# Mutating a minibinder against a Natranaerovirga pectinivora methyltransferase family protein

The target is a methyltransferase family protein from Natranaerovirga pectinivora, possibly a single domain of it: MKEVFNNIDLPFNANTFDIISNRHESFDAGEVRRILKDGGYFITQQVGSRNNNDLSKKLLDNFQPQCPEYNLKHQKELLINEGFNIVFENEVLTQTFFYDLGALVYLAKIIEWEFPGFSVDTCFDKLCDLQTDLIEKGYISAIQHRFIIVAQKV

The starting design is a 63-residue minibinder: MSPSSSDRDAQRARLLRLLLASVRRAARFADRGGDSDEAYEELVAEIVRLYARYSRRVRRERR

Co-folded model of the target and the binder:
């Protein structure tokens, strides 16, 4: 089994692997197909474009997601068009919960692409509002968007 | 009966102190590496700068 973290020009010969797995990284369907053996499997778990969008809207003025169609439907179509059969698929929208503001702020700093332009300084008034929500409701929630595809090279 | 600007600045300084403690707790439970360590240090530096800013404003207004 090989874990693949990248997209194009992978340093592997054609028809090398029985299984490729990929988690939370982009992929190039053509390169994945090239390095798989016939009948080999590609397993990918992805974060969809709706992830944390509700939270980002609360923190950032004029927030717009950059890739609004990064989801199961479109990624599945890329694989089918490249000659894969889809063996398993699933897509979910769930919630995560923050019980203190520091965890939320730490996340927003690490996952910069979901919170473009975030800083404590520029977003401080909205952070004060979120602290009030925590006192009143006990939590702040955020959407978690996940999808998985298991595809077979045919 | 509106809060004075000194009262708002004092509230902001208190929130920033609480936020710093919370961020440090969150970071202790994460597996940190190069990029996450840099993100943590930048975040702490920003909070400390803001805290100093609001604390200075509170002191000036209480004279």

The binder lays two helices across a site made of target helices and loops. Helix 1 brings L15, L16 and L19 against a nonpolar patch that includes the target's L101, V105, V120 and F124. Helix 2 rests L43 against the target's V105, Y106 and K109, and offers acidic and basic side chains to the target's K109 and D121.

All structures and binding outcomes here are computed, and none has been measured. Each design is made from the running best and compared with it, beginning with the starting design.

## Design 1: E38R

With E38R, would the binder hold the target more firmly?

Result: Yes, more firmly, in the prediction. E38, in helix 2, has no lasting contact with the target, whereas arginine forms a salt bridge with the target's E112. Nearby, the binder's S36 gains a backbone hydrogen bond to the target's Y106, and A39 settles against Y106 and K109. Offering a positive charge to an acidic neighbor probably helps seat this end of the helix. This design becomes the running best.

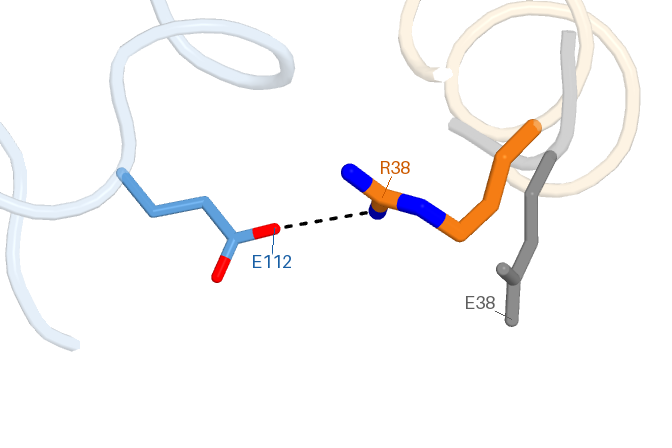
E38R and the target's E112, with the old side chain gray, the new one orange and target residues blue. In every panel, a dashed line is a polar contact in that particular model; the discussion ignores those that don't recur across predictions.

## Design 2: L19R

With L19R, is binding tightened or loosened?

Result: Greatly loosened, by the look of the model. L19, in helix 1, lies against the target's L101 and V105. With arginine there, no reliable bound arrangement emerges, plausibly because a long, charged side chain suits this greasy spot poorly. The mutation is dropped.

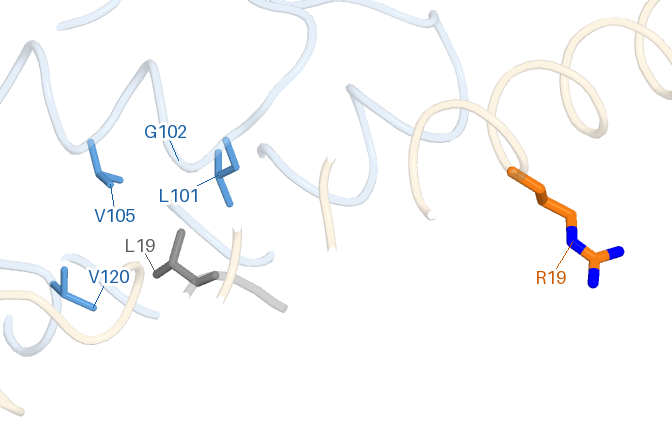
L19R, overlaid on the earlier design's pose, with the target's L101, G102, V105 and V120.

## Design 3: D35T

Gain, loss or no change from D35T?

Result: Essentially no predicted change. D35, in helix 2, only grazes the target's I110. Threonine, which carries a methyl group, makes fuller contact with it, but the binder's E42 stops nestling against the target's K109. The two effects may cancel, and the running best keeps D35.

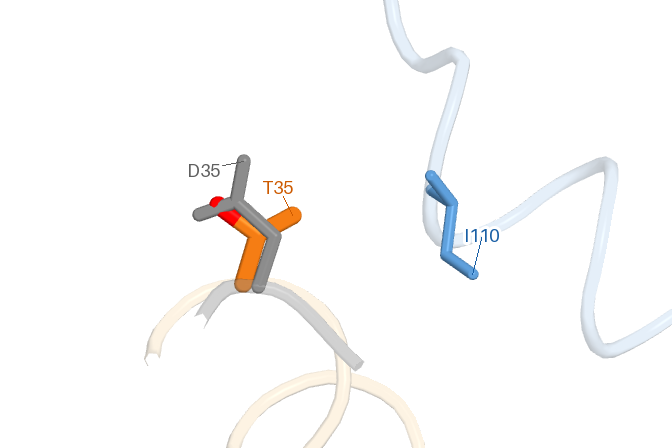
D35T beside the target's I110.

## Design 4: L19Y

Is the L19Y variant a weaker or stronger partner?

Result: Much weaker, the prediction suggests. Tyrosine keeps leucine's contact with the target's L101 but trades V105 for F124, and the binder shifts. Its L15 leaves the target's F124, while S36 and A39 lose their hold on the target's Y106. The ring seems too bulky to fit without disturbing both helices, and it is not kept.

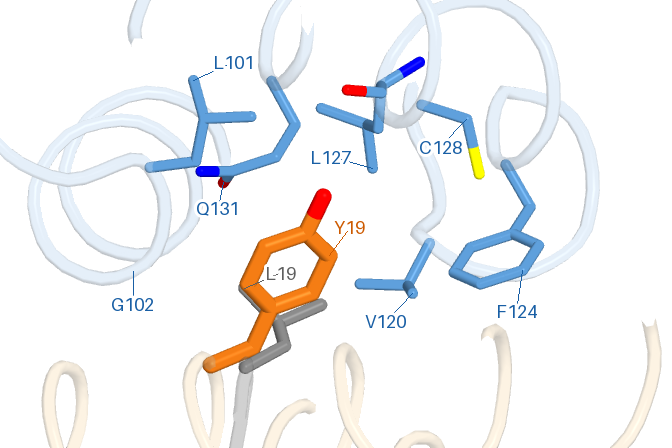
L19Y among the target's L101, G102, V120, F124, L127, C128 and Q131.

## Design 5: L16F

Does L16F weaken binding?

Result: Yes, it is predicted to do so severely. L16, in helix 1, leans on the target's F124. Two aromatic rings can pair well, yet this variant cannot be placed on the target with confidence. The position may depend on leucine's shape as well as its nonpolar character. L16 stays.

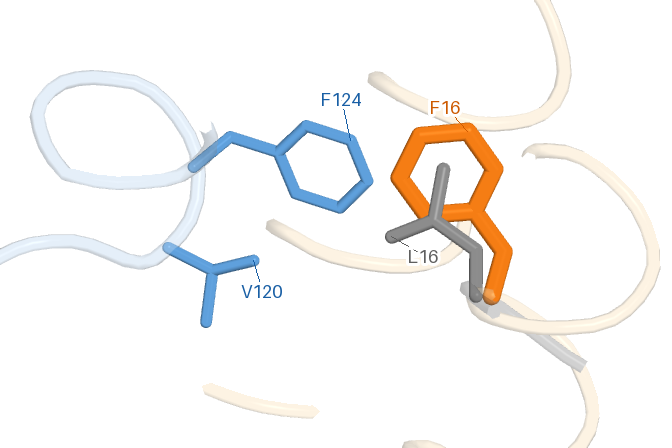
L16F near the target's V120 and F124.

## Design 6: L50A

Should L50A be avoided?

Result: Not necessarily; it is modelled as neutral. L50, in helix 2, covers the target's V120 and D121, while alanine just brushes D121. Elsewhere the binder's E46 loses its packing against the target's V120, and S36 gains a hydrogen bond to the target's Y106. Leucine's bulk apparently adds little here. The running best is unchanged.

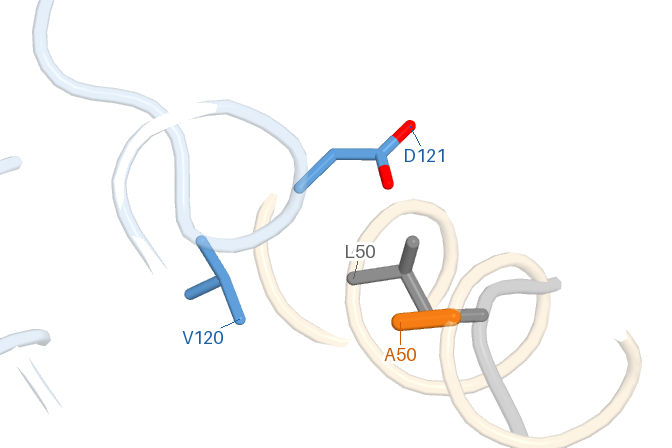
L50A with the target's V120 and D121.

## Design 7: E42R

Would E42R give the binder a firmer grip?

Result: No, the predicted grip is far less firm. E42, in helix 2, lies along the target's K109 and forms a salt bridge with it. Arginine gives up both interactions and scarcely reaches the target's E112. The binder's S36 and A39 also lose the target's Y106, and Y54 loses the target's F124. A positive charge beside the lysine likely unsettles the whole helix, so E42 remains.

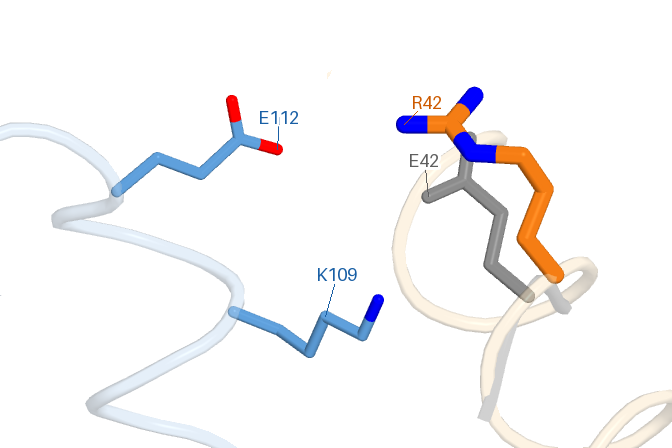
E42R with the target's K109 and E112.

## Design 8: A39G

Does A39G tighten or loosen binding?

Result: It loosens it, according to the model. A39, in helix 2, tucks its methyl group against the target's Y106 and K109, whereas glycine keeps only a faint touch on K109. The binder's S36 loses its backbone hydrogen bond to Y106, and Y54 parts from the target's F124. Lost packing and glycine's tendency to destabilize helices could both contribute. Alanine is retained.

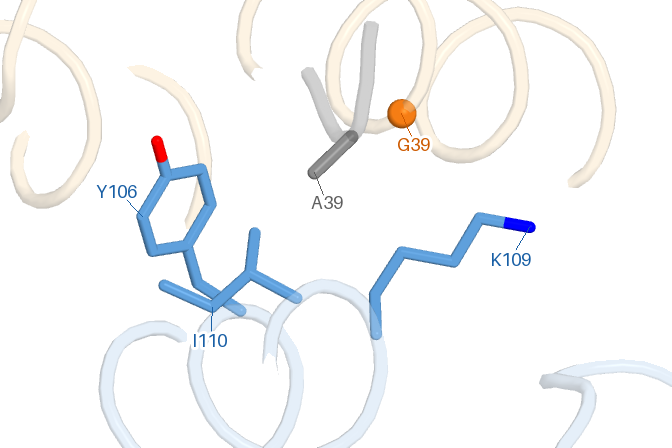
A39G with the target's Y106, K109 and I110.

## Design 9: E46K and R53Y

Gain, loss or no change from E46K with R53Y?

Result: A large predicted loss. Both positions are in helix 2. E46 hydrogen-bonds to the target's S119 and to the backbone of V120 and D121, despite sitting near D121's like charge. R53 forms a salt bridge with D121. The double variant has no dependable docking. Lysine cannot accept hydrogen bonds as glutamate does, and tyrosine cannot form a salt bridge, so either could be responsible. Neither is kept.

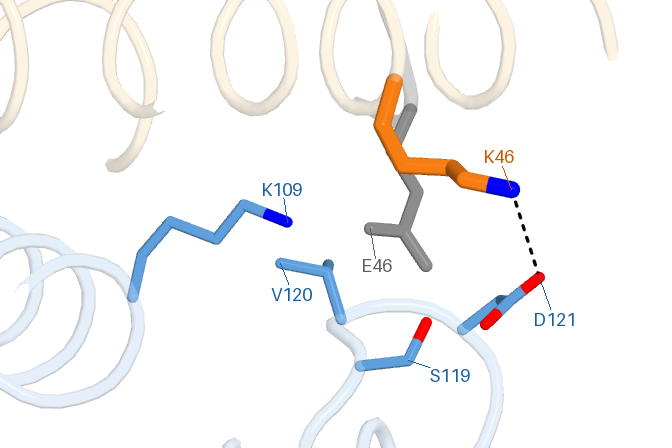
E46K with the target's K109, S119, V120 and D121.

## Design 10: L19A

Does L19A make a weaker or stronger partner?

Result: A much weaker one, as computed. Alanine removes most of the side chain that meets the target's L101 and V105, and no trustworthy complex is found. With arginine and tyrosine also faring badly, position 19 seems to need a medium-sized nonpolar side chain that fills the space without crowding it. L19 stays.

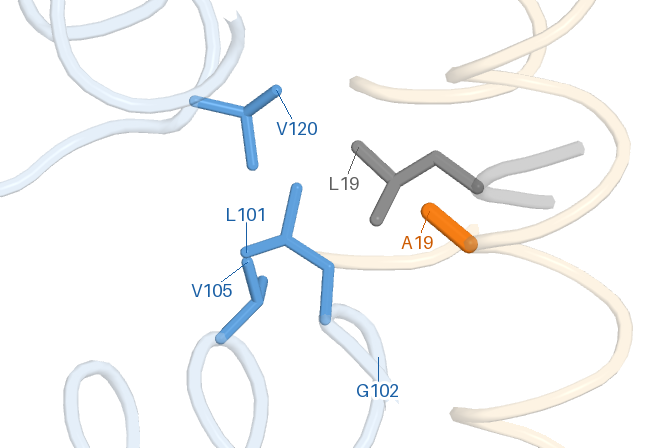
L19A with the target's L101, G102, V105 and V120.

## Design 11: S22R and L50N

Do S22R and L50N together weaken binding?

Result: Yes, sharply, in the prediction. S22, in helix 1, hydrogen-bonds to the target's D100 and the backbone of G102, while L50 covers the target's V120 and D121. After the mutations, the binder's placement is uncertain. Since position 50 tolerates alanine, suspicion falls on arginine crowding the serine's niche, but neither mutation is tested alone. Both are dropped.

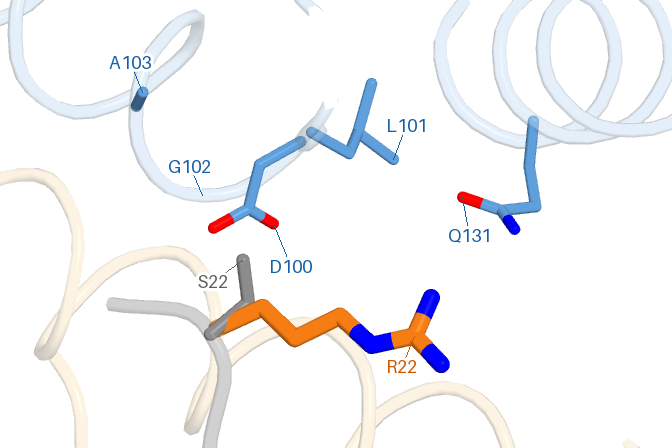
S22R, overlaid on the earlier design's pose, with the target's D100, L101, G102, A103 and Q131.

## Design 12: S36G and L50K

Should S36G with L50K be avoided?

Result: No, the pair boosts predicted binding. In helix 2, G36 preserves serine's backbone hydrogen bond to the target's Y106. K50 gives up leucine's contact with the target's V120, but lies against D121 and F124, forms a salt bridge with D121 and hydrogen-bonds to its backbone. The binder's R12 also reaches the target's C128, while E42 and E46 lose packing against the target's K109 and V120, respectively.

Lysine's greasy stem and charged tip look well suited to an acid beside an aromatic ring, although the credit cannot be split between the mutations. Both join E38R in the running best.

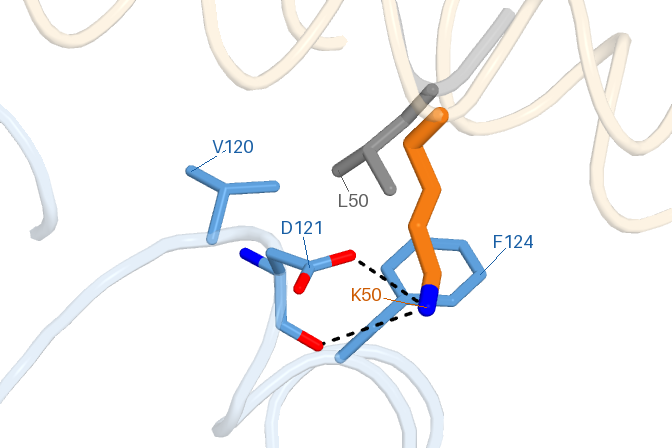
L50K with the target's V120, D121 and F124.

## Design 13: R12W

With R12W, would the binder cling more firmly?

Result: No, far less firmly, as modelled. R12, in helix 1, lies against the target's F124 and C128 and forms a salt bridge with D125. Tryptophan keeps the packing but loses the bridge. The binder's E46 regains its packing against the target's V120, yet the charge pair seems to matter more. R12 is retained.

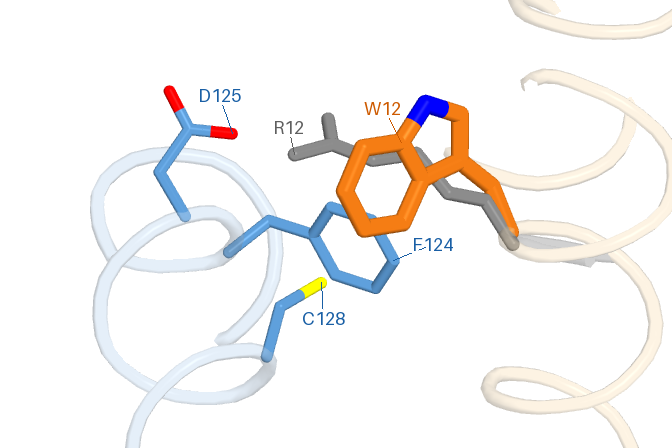
R12W with the target's F124, D125 and C128.

## Design 14: R25N and E46S

With R25N and E46S, is binding tightened or loosened?

Result: Loosened, going by the prediction. R25, in helix 1, only skims the target's D100, and asparagine makes no stable contact. E46 by now forms a salt bridge with the target's K109, rests on S119 and hydrogen-bonds to the backbone of V120. Serine replaces these with a hydrogen bond to the backbone of D121, while the binder's E42 resumes packing against K109. Losing glutamate's reach and charge is the likelier cause, though R25N may contribute. Neither is carried forward.

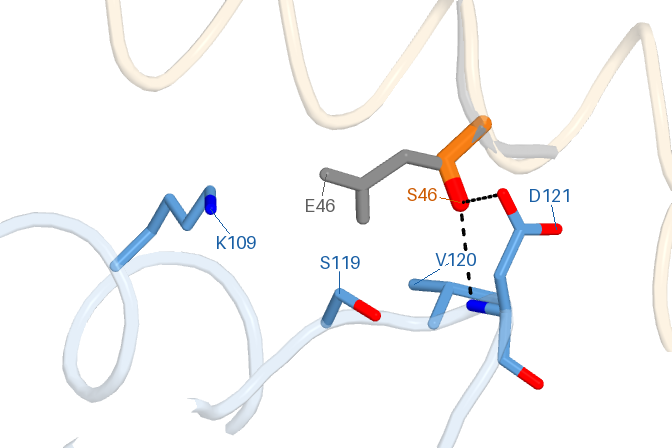
E46S with the target's K109, S119, V120 and D121.

## Design 15: L43A

Gain, loss or no change from L43A?

Result: A predicted loss. L43, in helix 2, fills the space against the target's V105, Y106 and K109, whereas alanine hardly reaches V105 and K109. The binder's V23, E42 and E46 pick up packing against the target's V105, K109 and V120, respectively, but L19 loses V120. These adjustments apparently cannot replace the leucine, which stays.

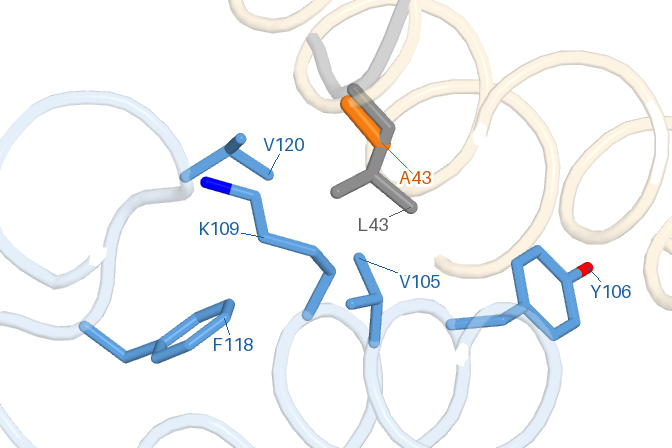
L43A with the target's V105, Y106, K109, F118 and V120.

## Design 16: R32D

Is the R32D variant a weaker or stronger partner?

Result: Stronger, it appears from the model. R32, in the loop between the helices, has no persistent target contact. Aspartate hydrogen-bonds to the target's Y106 and sits against I110. The binder's G36 loses its backbone hydrogen bond to Y106, while R49 gains a salt bridge with the target's D121. A short hydrogen-bond acceptor seems to suit the tyrosine and may help anchor the loop. This becomes the running best.

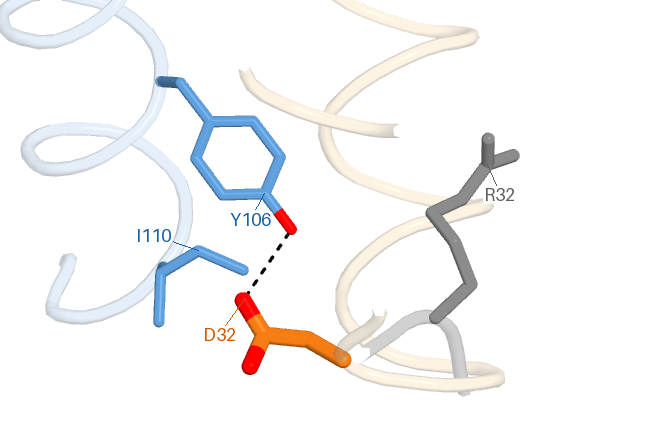
R32D with the target's Y106 and I110.

## Design 17: F29R

Does F29R weaken binding?

Result: No, predicted binding looks unaffected. Neither phenylalanine nor arginine at this helix 1 position keeps up any contact with the target, which probably explains why so different a side chain matters so little. The running best keeps F29.

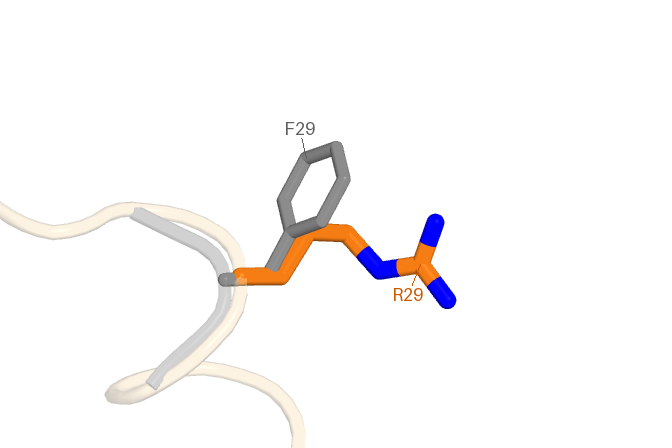
F29R, with no target residue close enough to be drawn.

## Design 18: L16M

Should L16M be avoided?

Result: Yes, predicted binding drops steeply. Leucine rests on the target's F124, but with methionine no convincing bound structure emerges. The contacts do not explain so large an effect from so conservative a swap. Together with L16F, it suggests a need for leucine's compact, branched shape. The mutation is dropped.

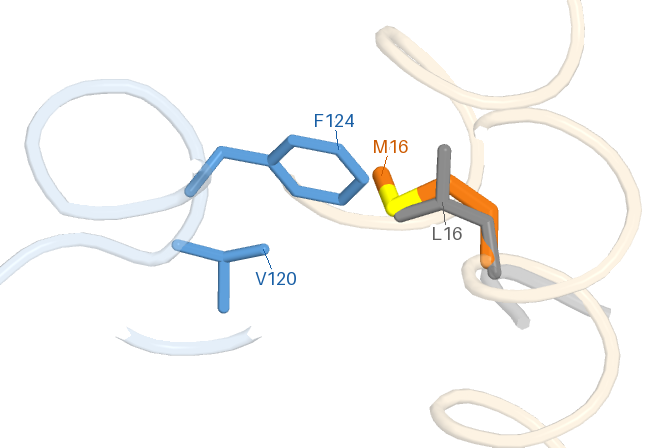
L16M near the target's V120 and F124.

## The final design

The overall best is design 16, which carries R32D, S36G, E38R and L50K: MSPSSSDRDAQRARLLRLLLASVRRAARFADDGGDGDRAYEELVAEIVRKYARYSRRVRRERR

It is predicted to bind far better than the starting design, and its interface is modelled with confidence.

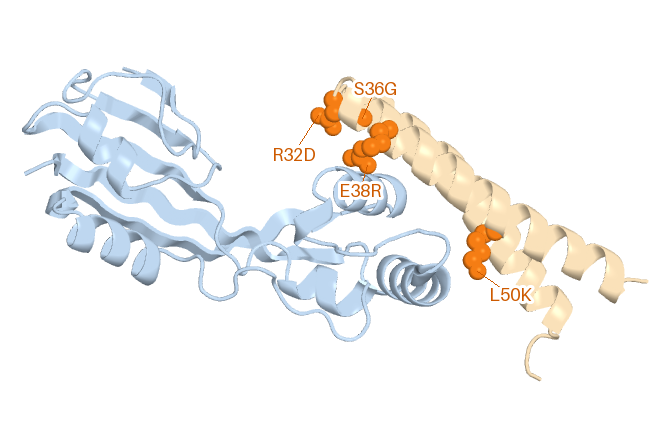
The final complex, with the target pale blue, the binder pale orange and the side chains that differ from the start as orange spheres.

## What this target wants from a binder

The predictions favor a closely fitted nonpolar core. That means leucine at binder position 16 against the target's F124, at 19 against the L101 patch, and at 43 against V105, Y106 and K109. Alanine at 39 supplies a small contact that glycine cannot.

Around this core, they favor complementary charges: the binder's R12 for the target's D125, R38 for E112, and E42 for K109. In the binder's loop, D32 suits the target's Y106. The binder's S22 by the target's D100, E46 by K109 and S119, and K50 by D121 also look useful, though the evidence for each comes from paired mutations.

The predictions argue against replacing the leucines at 16, 19 and 43, even with another nonpolar residue, putting a positive charge at 42, or trading the salt bridge at 12 for aromatic bulk. Positions 29 and 35 appear more forgiving. The predicted gains come from adding well-matched polar contacts at the rim while keeping the core leucines in place.